The target is a bacterial JAB domain-containing protein.

Target sequence: MNPREVCLLIGRGGEVLWSEASDSAVSLPDSRARWEALWRLRGEVEEIAHSHPLGPLAFSAEDETTMEALLLALGRPLRFSVVAPGGTLLRADGREALLAEEPPWVALLRAHSGMT

Starting nanobody, numbered sequentially along the chain: ELQLVESGGGLVQAGGSLTVSCAASGRTSGIFLMGWSRQAPGKERELVAGIFSDDFIFYADSVKGRFTISRDNAKNTLYLQMNSLKPEDTAMYYCAAVRRPRGGGSGPEKIRYWGQGTQVTVSG

Predicted structure:
């Protein structure tokens, strides 16, 4: 499988509510379907995760813009994660942490993203 | 630098209509999300309507069916048409924008922008 960026919307307890894969290993282009799903699920989403199958393990400038837009649109705290082959970076409440223990959905995201 | 200036606020009777405008100037390219927030006395700001760069439009439940967001790209202007106004709609209305950085620059880039606000007061 060719590497590709994948986005997950994650609910309470780590439930995967919705997913979308791009055709690109390095970008998640804007998607009406993703915004519609996010708005439909806005009462349930706790975390938005996406993958960088080729790295880096860091939020890009485009990720920063997306995170700010989602915080503004939903008007409440959200968790954001980026998953790369070497780890998962979590941002919550303006703080970042490399996860010592990865939730089960991380392995699924890596597989769908072509990292395994 | 991107600047947002609101106008069109005022006093209106309950059941009436009003349109507020937000003129964007300066670095207007790369706007990813524009929207209208409001803040009533003693309350937190609440985003009531927004439009993403791909024209996906959303509304808070409290205004859906009564408010219409639109934009005129030629004038770099965002509008909020407010119909069937209620006293509960009384607030300072702020234009908000999230702009993508151009990339290639050094140092932090501002990405969230606010206007100064325009007051809407609904009486009766």
């Amino acid at each position: 499988m060719n590497p590709r960026e994948v986005c997950l919307l994650i609910g309470r307890g780590g439930e995967v509510l919705w997913s979308e894969a791009s055709d690109s290993a390095v970008s998640l282009p804007d998607s009406r379907a993703r915004w519609e799903a996010l708005w439909r699920l806005r009462g349930e989403v706790e975390e938005i995760a996406h993958s960088h199958p080729l790295g880096p393990l860091a939020f890009s400038a485009e990720d920063e813009t997306t995170m700010e837009a989602l915080l503004l649109a939903l008007g409440r705290p959200l968790r954001f994660s980026v998953v790369a082959p070497g780890g998962t970076l979590l941002r919550a409440d303006g703080r970042e942490a490399l996860l010592a223990e990865e939730p089960p959905w991380v392995a699924l995201l890596r597989a769908h993203s072509g990292m395994t | 630098e991107l600047q947002l200036v609101e106008s069109g606020g005022g006093l209106v009777q309950a059941g009436g209509s009003l349109t507020v405008s937000c003129a964007a100037s300066g670095r207007t390219s790369g706007i990813f999300l524009m929207g209208w927030s409001r803040q009533a006395p003693g309350k937190e700001r609440e985003l009531v309507a927004g439009i993403f760069s791909d024209d996906f439009i959303f509304y808070a439940d409290s205004v859906k069916g009564r408010f219409t967001i639109s934009r005129d790209n030629a004038k770099n202007t965002l509008y909020l048409q407010m119909n069937s106004l209620k006293p509960e709609d009384t607030a300072m209305y702020y234009c908000a924008a999230v702009r993508r950085p151009r990339g290639g620059g050094s140092g932090p880039e501002k990405i969230r922008y606010w206007g100064q606000g325009t007051q809407v007061t609904v009486s009766g």

Nothing here is measured in the lab: every structure is a prediction, and every effect is called by computation.

The first step is I111L, and what it does, basically, is boost predicted binding. In CDR3, I111 rests against the target's E68, while leucine keeps that contact and also reaches E64. Moving the branch further out along the side chain probably helps it span these helical neighbours. The variant becomes the parent, the best design so far, on which further mutations are made.

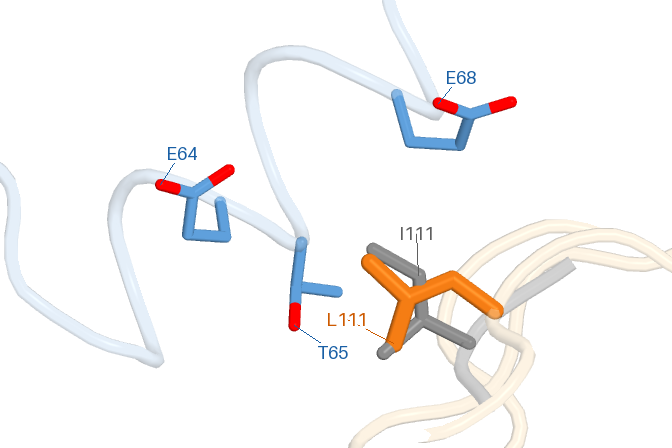
I111L beside target E64, T65 and E68, with the old side chain in gray, the new one in orange and target residues in blue. These views use one predicted model apiece and draw its polar contacts as dashes; the text goes by what most predictions agree on, which may be fewer bonds.

The F56D variant is set against the parent, and its predicted binding is far inferior. In CDR2, F56 lies against the target's W35, E36 and W39. Aspartate trades all of that for a salt bridge with target R32. Other binder contacts go too: F32 leaves W35, F58 leaves A73, and D54 loses its backbone hydrogen bond to R32. The charge pair seems a poor substitute for aromatic packing, and F56 stays.

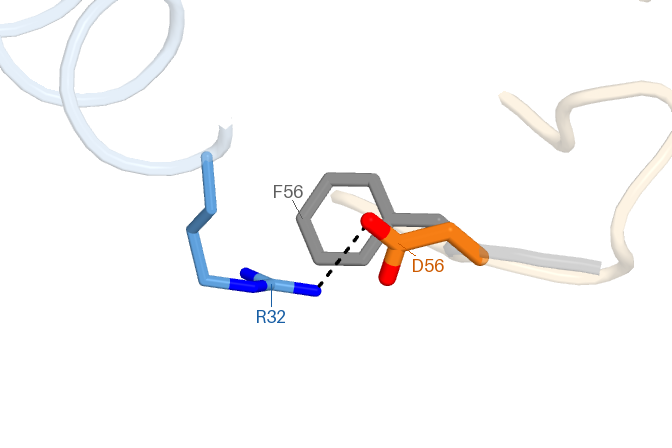
F56D and target R32, with the old binder laid onto the new pose.

Against the parent, V98Y likely loses on binding, by a wide predicted margin. V98, in CDR3, sits against E68 and A69 on a target helix. With tyrosine, the binder cannot be placed reliably, so there are no new contacts to read. The ring may be too large for the space valine fills. The mutation is dropped.

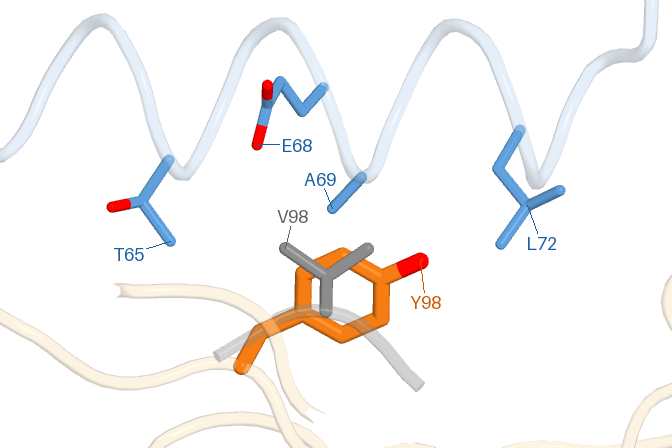
V98Y with target T65, E68, A69 and L72.

Modelling suggests that, upon Y59W, the binder loses affinity for the target. Y59, in CDR2, makes a backbone hydrogen bond to the target's W39, which tryptophan only grazes. The binder's L47 also shifts from target L72 to W39. The larger ring may nudge the backbone out of bonding position. Y59 is retained.

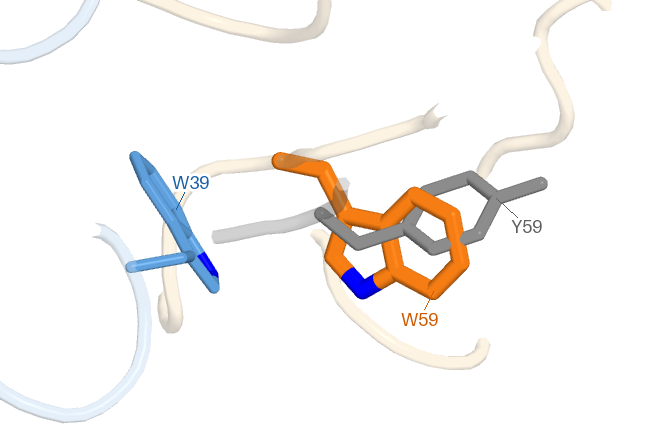
Y59W beside target W39.

With R100N, the design is predicted to rank below the parent as a binder. R100, in CDR3, forms a salt bridge with the target's D30 and leans on T65. Asparagine hydrogen-bonds to T65 but, short and neutral, cannot keep the bridge. The binder's F56, F58 and V98 also give up some packing, so the cost may be spread across the interface. The parent stands.

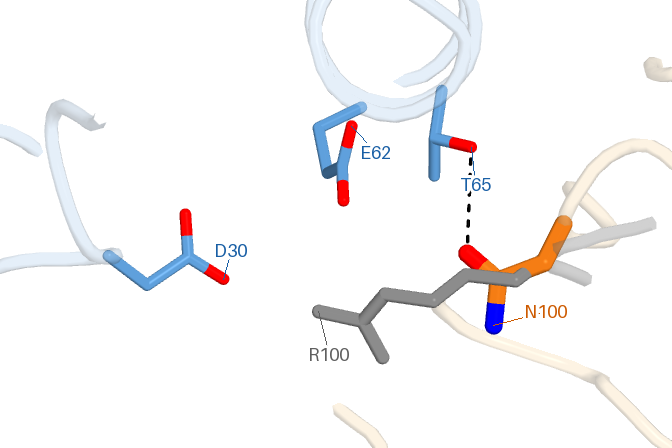
R100N with target D30, E62 and T65.

The L111V variant's affinity is estimated to be close to that of the parent. The shorter side chain touches the target's T65 and E68 in place of E64 and E68. Elsewhere, the binder's R100 gains hydrogen bonds to target T65 and the E62 backbone, while Y59 loses its bond to W39. Such gains and losses may cancel, and leucine is kept.

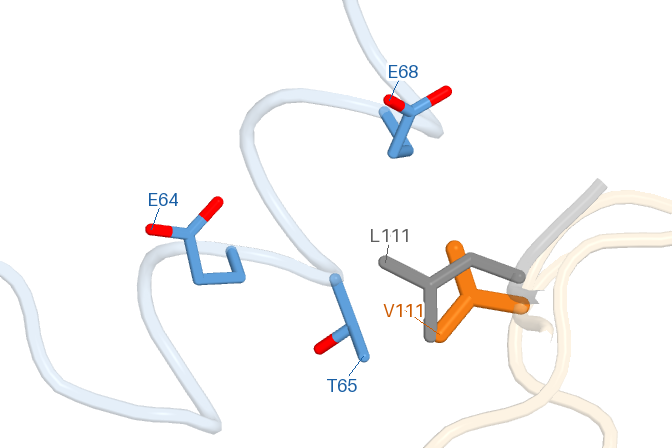
L111V with target E64, T65 and E68.

The next step pairs Y59K with R100E, and what they do is sharply reduce predicted binding. In the parent, these positions supply the backbone hydrogen bond to target W39 and the salt bridge to target D30. The variant yields no trustworthy complex. Glutamate near the acidic D30 is a plausible source of repulsion, but neither mutation is tested alone. Both are discarded.

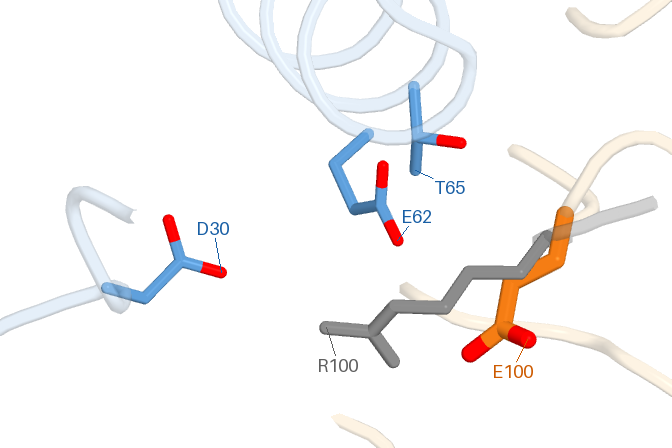
R100E with target D30, E62 and T65.

Set against the parent, the A96R variant shows far inferior computed binding. A96, at the start of CDR3, puts its methyl group against the target's L72. With arginine, the binder's position is too uncertain to interpret. A long, charged side chain probably fits badly at this close hydrophobic contact, and alanine stays.

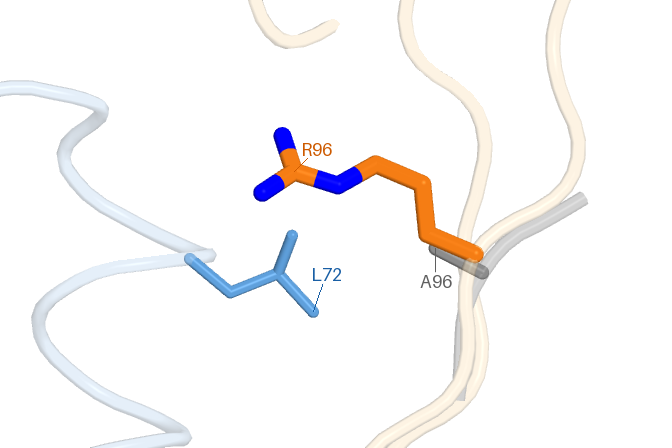
A96R beside target L72.

Against the parent, L33F with G107R is predicted to win on binding. In CDR1, L33 touches the target's A69 and L72, and phenylalanine extends that hydrophobic contact to A73. Position 107, in CDR3, has no consistent target contact as either glycine or arginine. Meanwhile, the binder's D54 loses its backbone bond to R32 and F56 leaves W39. The contacts do not settle which mutation helps, and both enter the new parent.

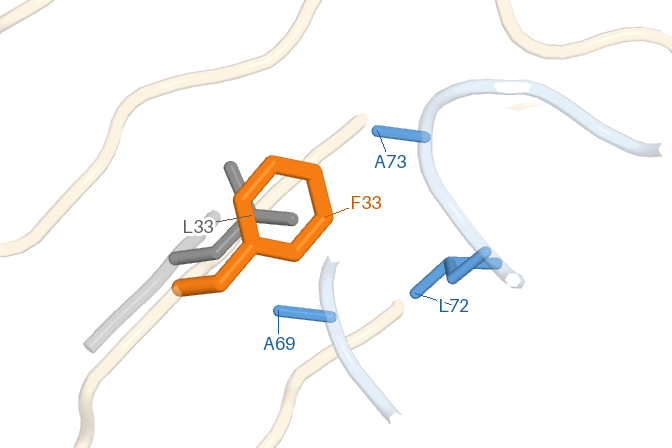
L33F with target A69, L72 and A73.

Modelling suggests that, upon F33L and R100S together, the binder loses much of its affinity. Leucine keeps the target's A69 and L72 but gives up A73. Serine hardly reaches target T65, against which R100 rests in this parent, and the binder's D54 loses a hydrogen bond to W35. The result resembles that of R100N, pointing to a need for length at 100, though this step cannot separate the mutations. Neither is kept.

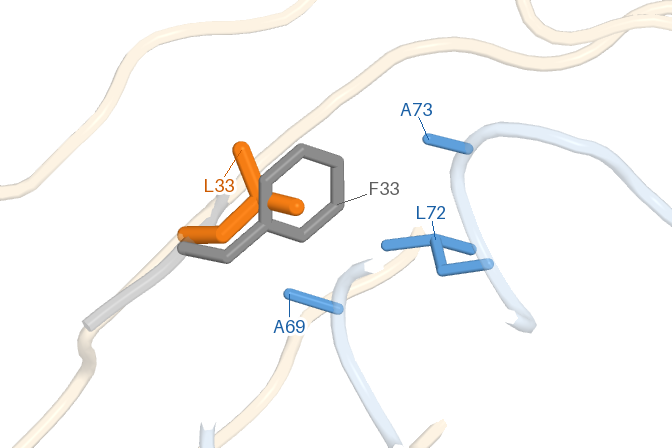
F33L with target A69, L72 and A73.

With F32Y, the design is expected to rank above the parent as a binder. In CDR1, F32 contacts the target's W35, T65 and A69. Tyrosine keeps T65 and A69, exchanges W35 for D30 and T66, and hydrogen-bonds to D30. Its hydroxyl apparently suits the polar edge of this site while the ring continues to pack. Y32 is carried forward.

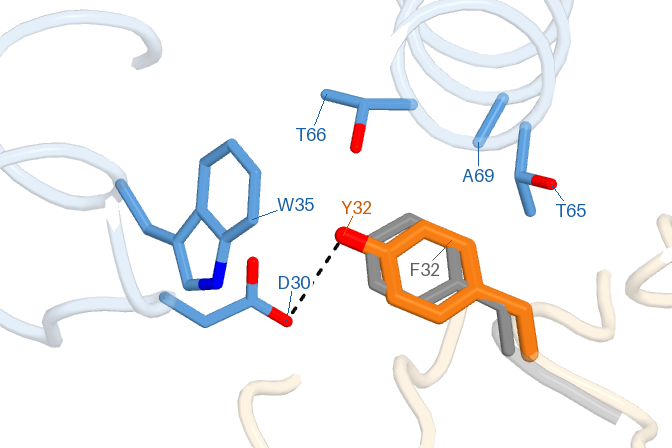
F32Y with target D30, W35, T65, T66 and A69.

The affinity of the variant combining F52L, P101K and P108S is estimated to be higher than that of the parent. In CDR2, L52 holds on to the target's W35 but lets go of A69. In CDR3, P101 only brushes target A61 and T65, whereas lysine lies along A61 and E64 and makes a backbone hydrogen bond to T65. Position 108 has no lasting contact before or after, and the binder's Y32 now hydrogen-bonds to W35. Replacing prolines may let CDR3 settle against the helix, but the credit belongs to the set, and all three join the parent.

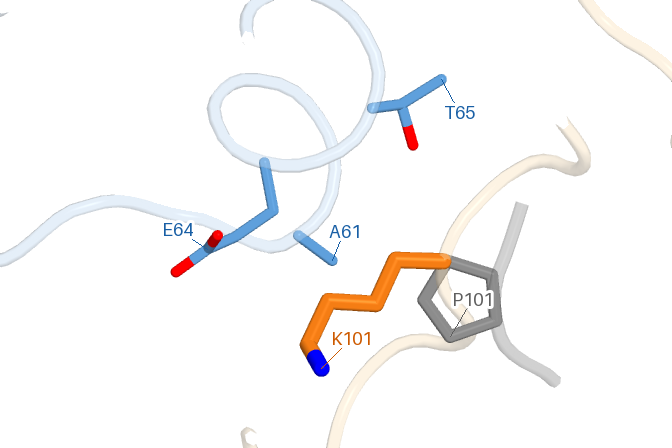
P101K with target A61, E64 and T65.

What V98F does, basically, is greatly reduce predicted binding. Valine still sits against the target's E68 and A69, and phenylalanine leaves no dependable binding arrangement. Since tyrosine behaves the same way, the problem is probably the bulk of the ring and not the hydroxyl. V98 stays.

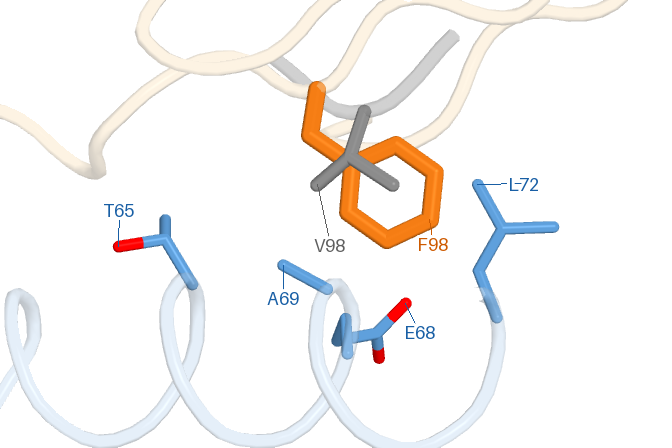
V98F with target T65, E68, A69 and L72.

A variant carrying D55W, F56R and F58I, all in CDR2, is set against the parent, and its modelled binding is inferior. W55 settles against the target's R32, which D55 only skims. R56 forms a salt bridge with target D30 but abandons the ring's contacts with R32, W35 and E36. I58 keeps target W39 and loses W35 and A73. As with F56D, a new charge pair seems not to repay lost aromatic packing, although no single mutation can be blamed. The parent is unchanged.

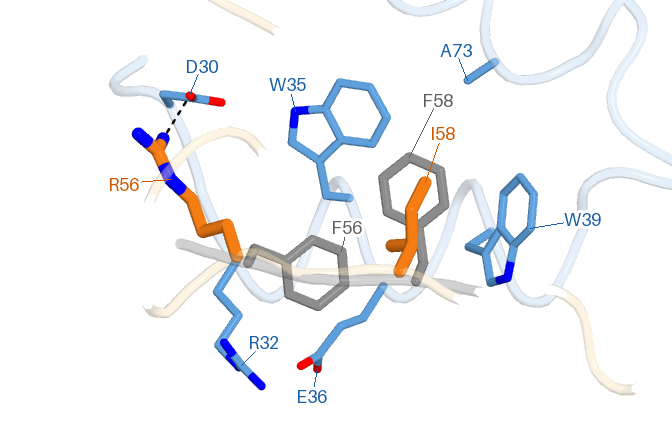
F56R and F58I with target D30, R32, W35, E36, W39 and A73.

Against the parent, the combination of Y32F, L111F and R112N is predicted to lose on binding. F32 still touches the target's W35 but cannot hydrogen-bond to it. F111 covers target E64 and E68 just as leucine does. Next to it in CDR3, N112 replaces the salt bridge to E68 with a hydrogen bond and no longer reaches target L72. The changes at 32 and 112 are plausible causes, but none of the three is isolated, and all are dropped.

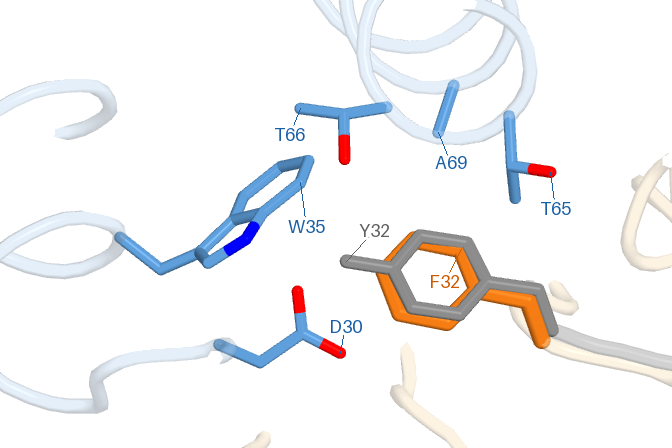
Y32F with target D30, W35, T65, T66 and A69.

Modelling suggests that, upon F58L, the binder retains about the same affinity. Leucine keeps the ring's contacts with the target's W35 and W39 and loses only A73. Hydrophobic cover for the tryptophans may therefore matter more here than aromaticity. With no clear gain, F58 remains.

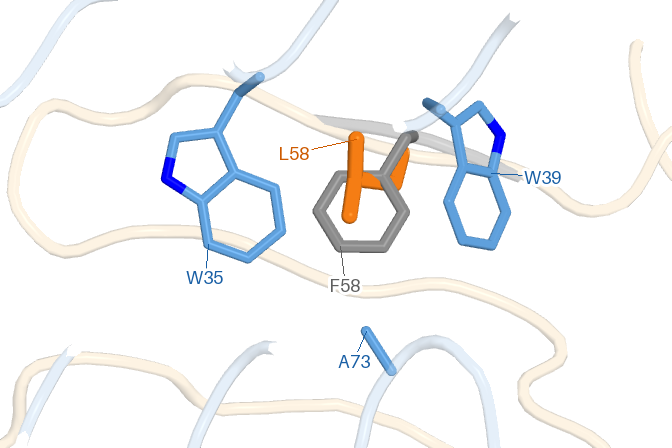
F58L with target W35, W39 and A73.

With L52W and G103R, the design is predicted to rank alongside the parent as a binder. W52 adds the target's A69 and L70 to the existing W35 contact. In CDR3, G103 scarcely meets target A61, while arginine forms a salt bridge with E62. However, the binder's Y32 loses its hydrogen bond to W35, F58 comes off W35, and L47 comes off W39. These losses may offset the gains, and neither mutation is adopted.

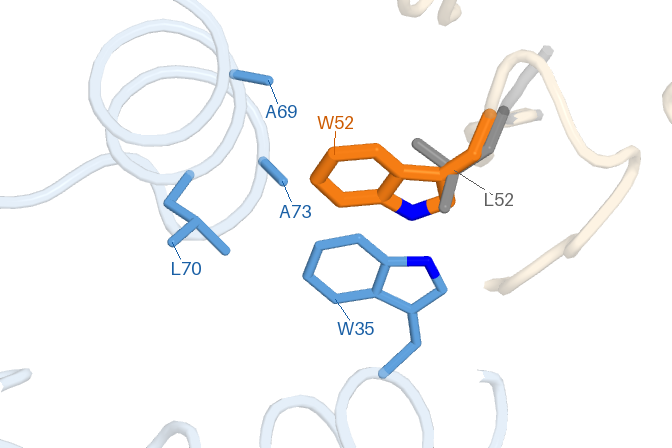
L52W with target W35, A69, L70 and A73.

The F33L variant's affinity is estimated to be close to that of the parent. Both side chains touch the target's A69 and L72, and with leucine the binder's V98 also reaches L72. This suggests that R100S drives the earlier large loss, and it leaves open whether L33F contributes to its joint gain with G107R, although the parent has changed since those steps. F33 is kept.

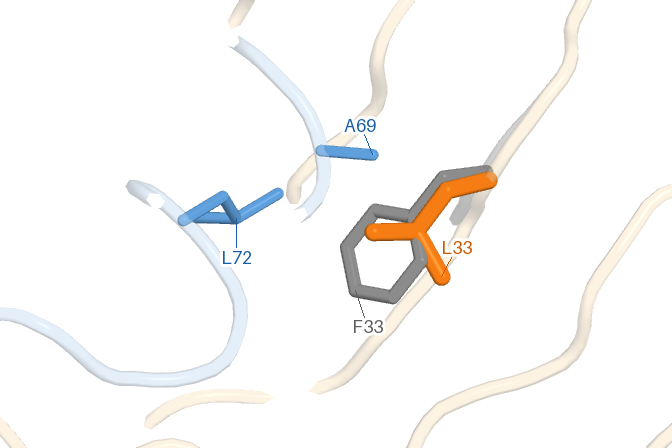
F33L with target A69 and L72.

The best design overall carries F32Y, L33F, F52L, P101K, G107R, P108S and I111L. It is predicted to bind far better than the starting nanobody, and its interface is modelled with confidence.

Final sequence: ELQLVESGGGLVQAGGSLTVSCAASGRTSGIYFMGWSRQAPGKERELVAGILSDDFIFYADSVKGRFTISRDNAKNTLYLQMNSLKPEDTAMYYCAAVRRKRGGGSRSEKLRYWGQGTQVTVSG

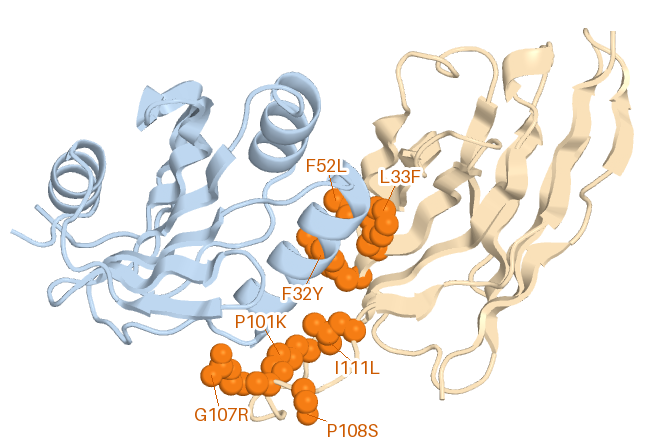
The whole final complex, with the target in pale blue, the binder in pale orange and side chains that differ from the start as orange spheres.

Against this target, the predictions favor hydrophobic cover for two helical surfaces, with polar contacts around the edges. The target's W35 and W39 are covered by binder positions 47, 52, 56 and 58. Phenylalanine is preferred at 56, leucine serves at 52, and either works at 58. On the binder, Y32 adds a hydrogen bond to its packing, and Y59 holds a backbone bond to target W39. The binder's D54 and D61 pair with target R32 and R42, though neither is tested by mutation.

Along the target helix from A61 to A73, the predictions favor a binder with phenylalanine or leucine at 33, small side chains at 96 and 98, arginine at 100, and leucine or valine at 111. The binder's K101 beside E64, R112 beside E68, and R107, which pairs with target E96 despite lying near R91, suit this acidic surface, but their support comes only from combined mutations. The changes to avoid, on these predictions, are rings at 98, arginine at 96, tryptophan at 59, short or acidic side chains at 100, and trading the ring at 56 for a salt bridge.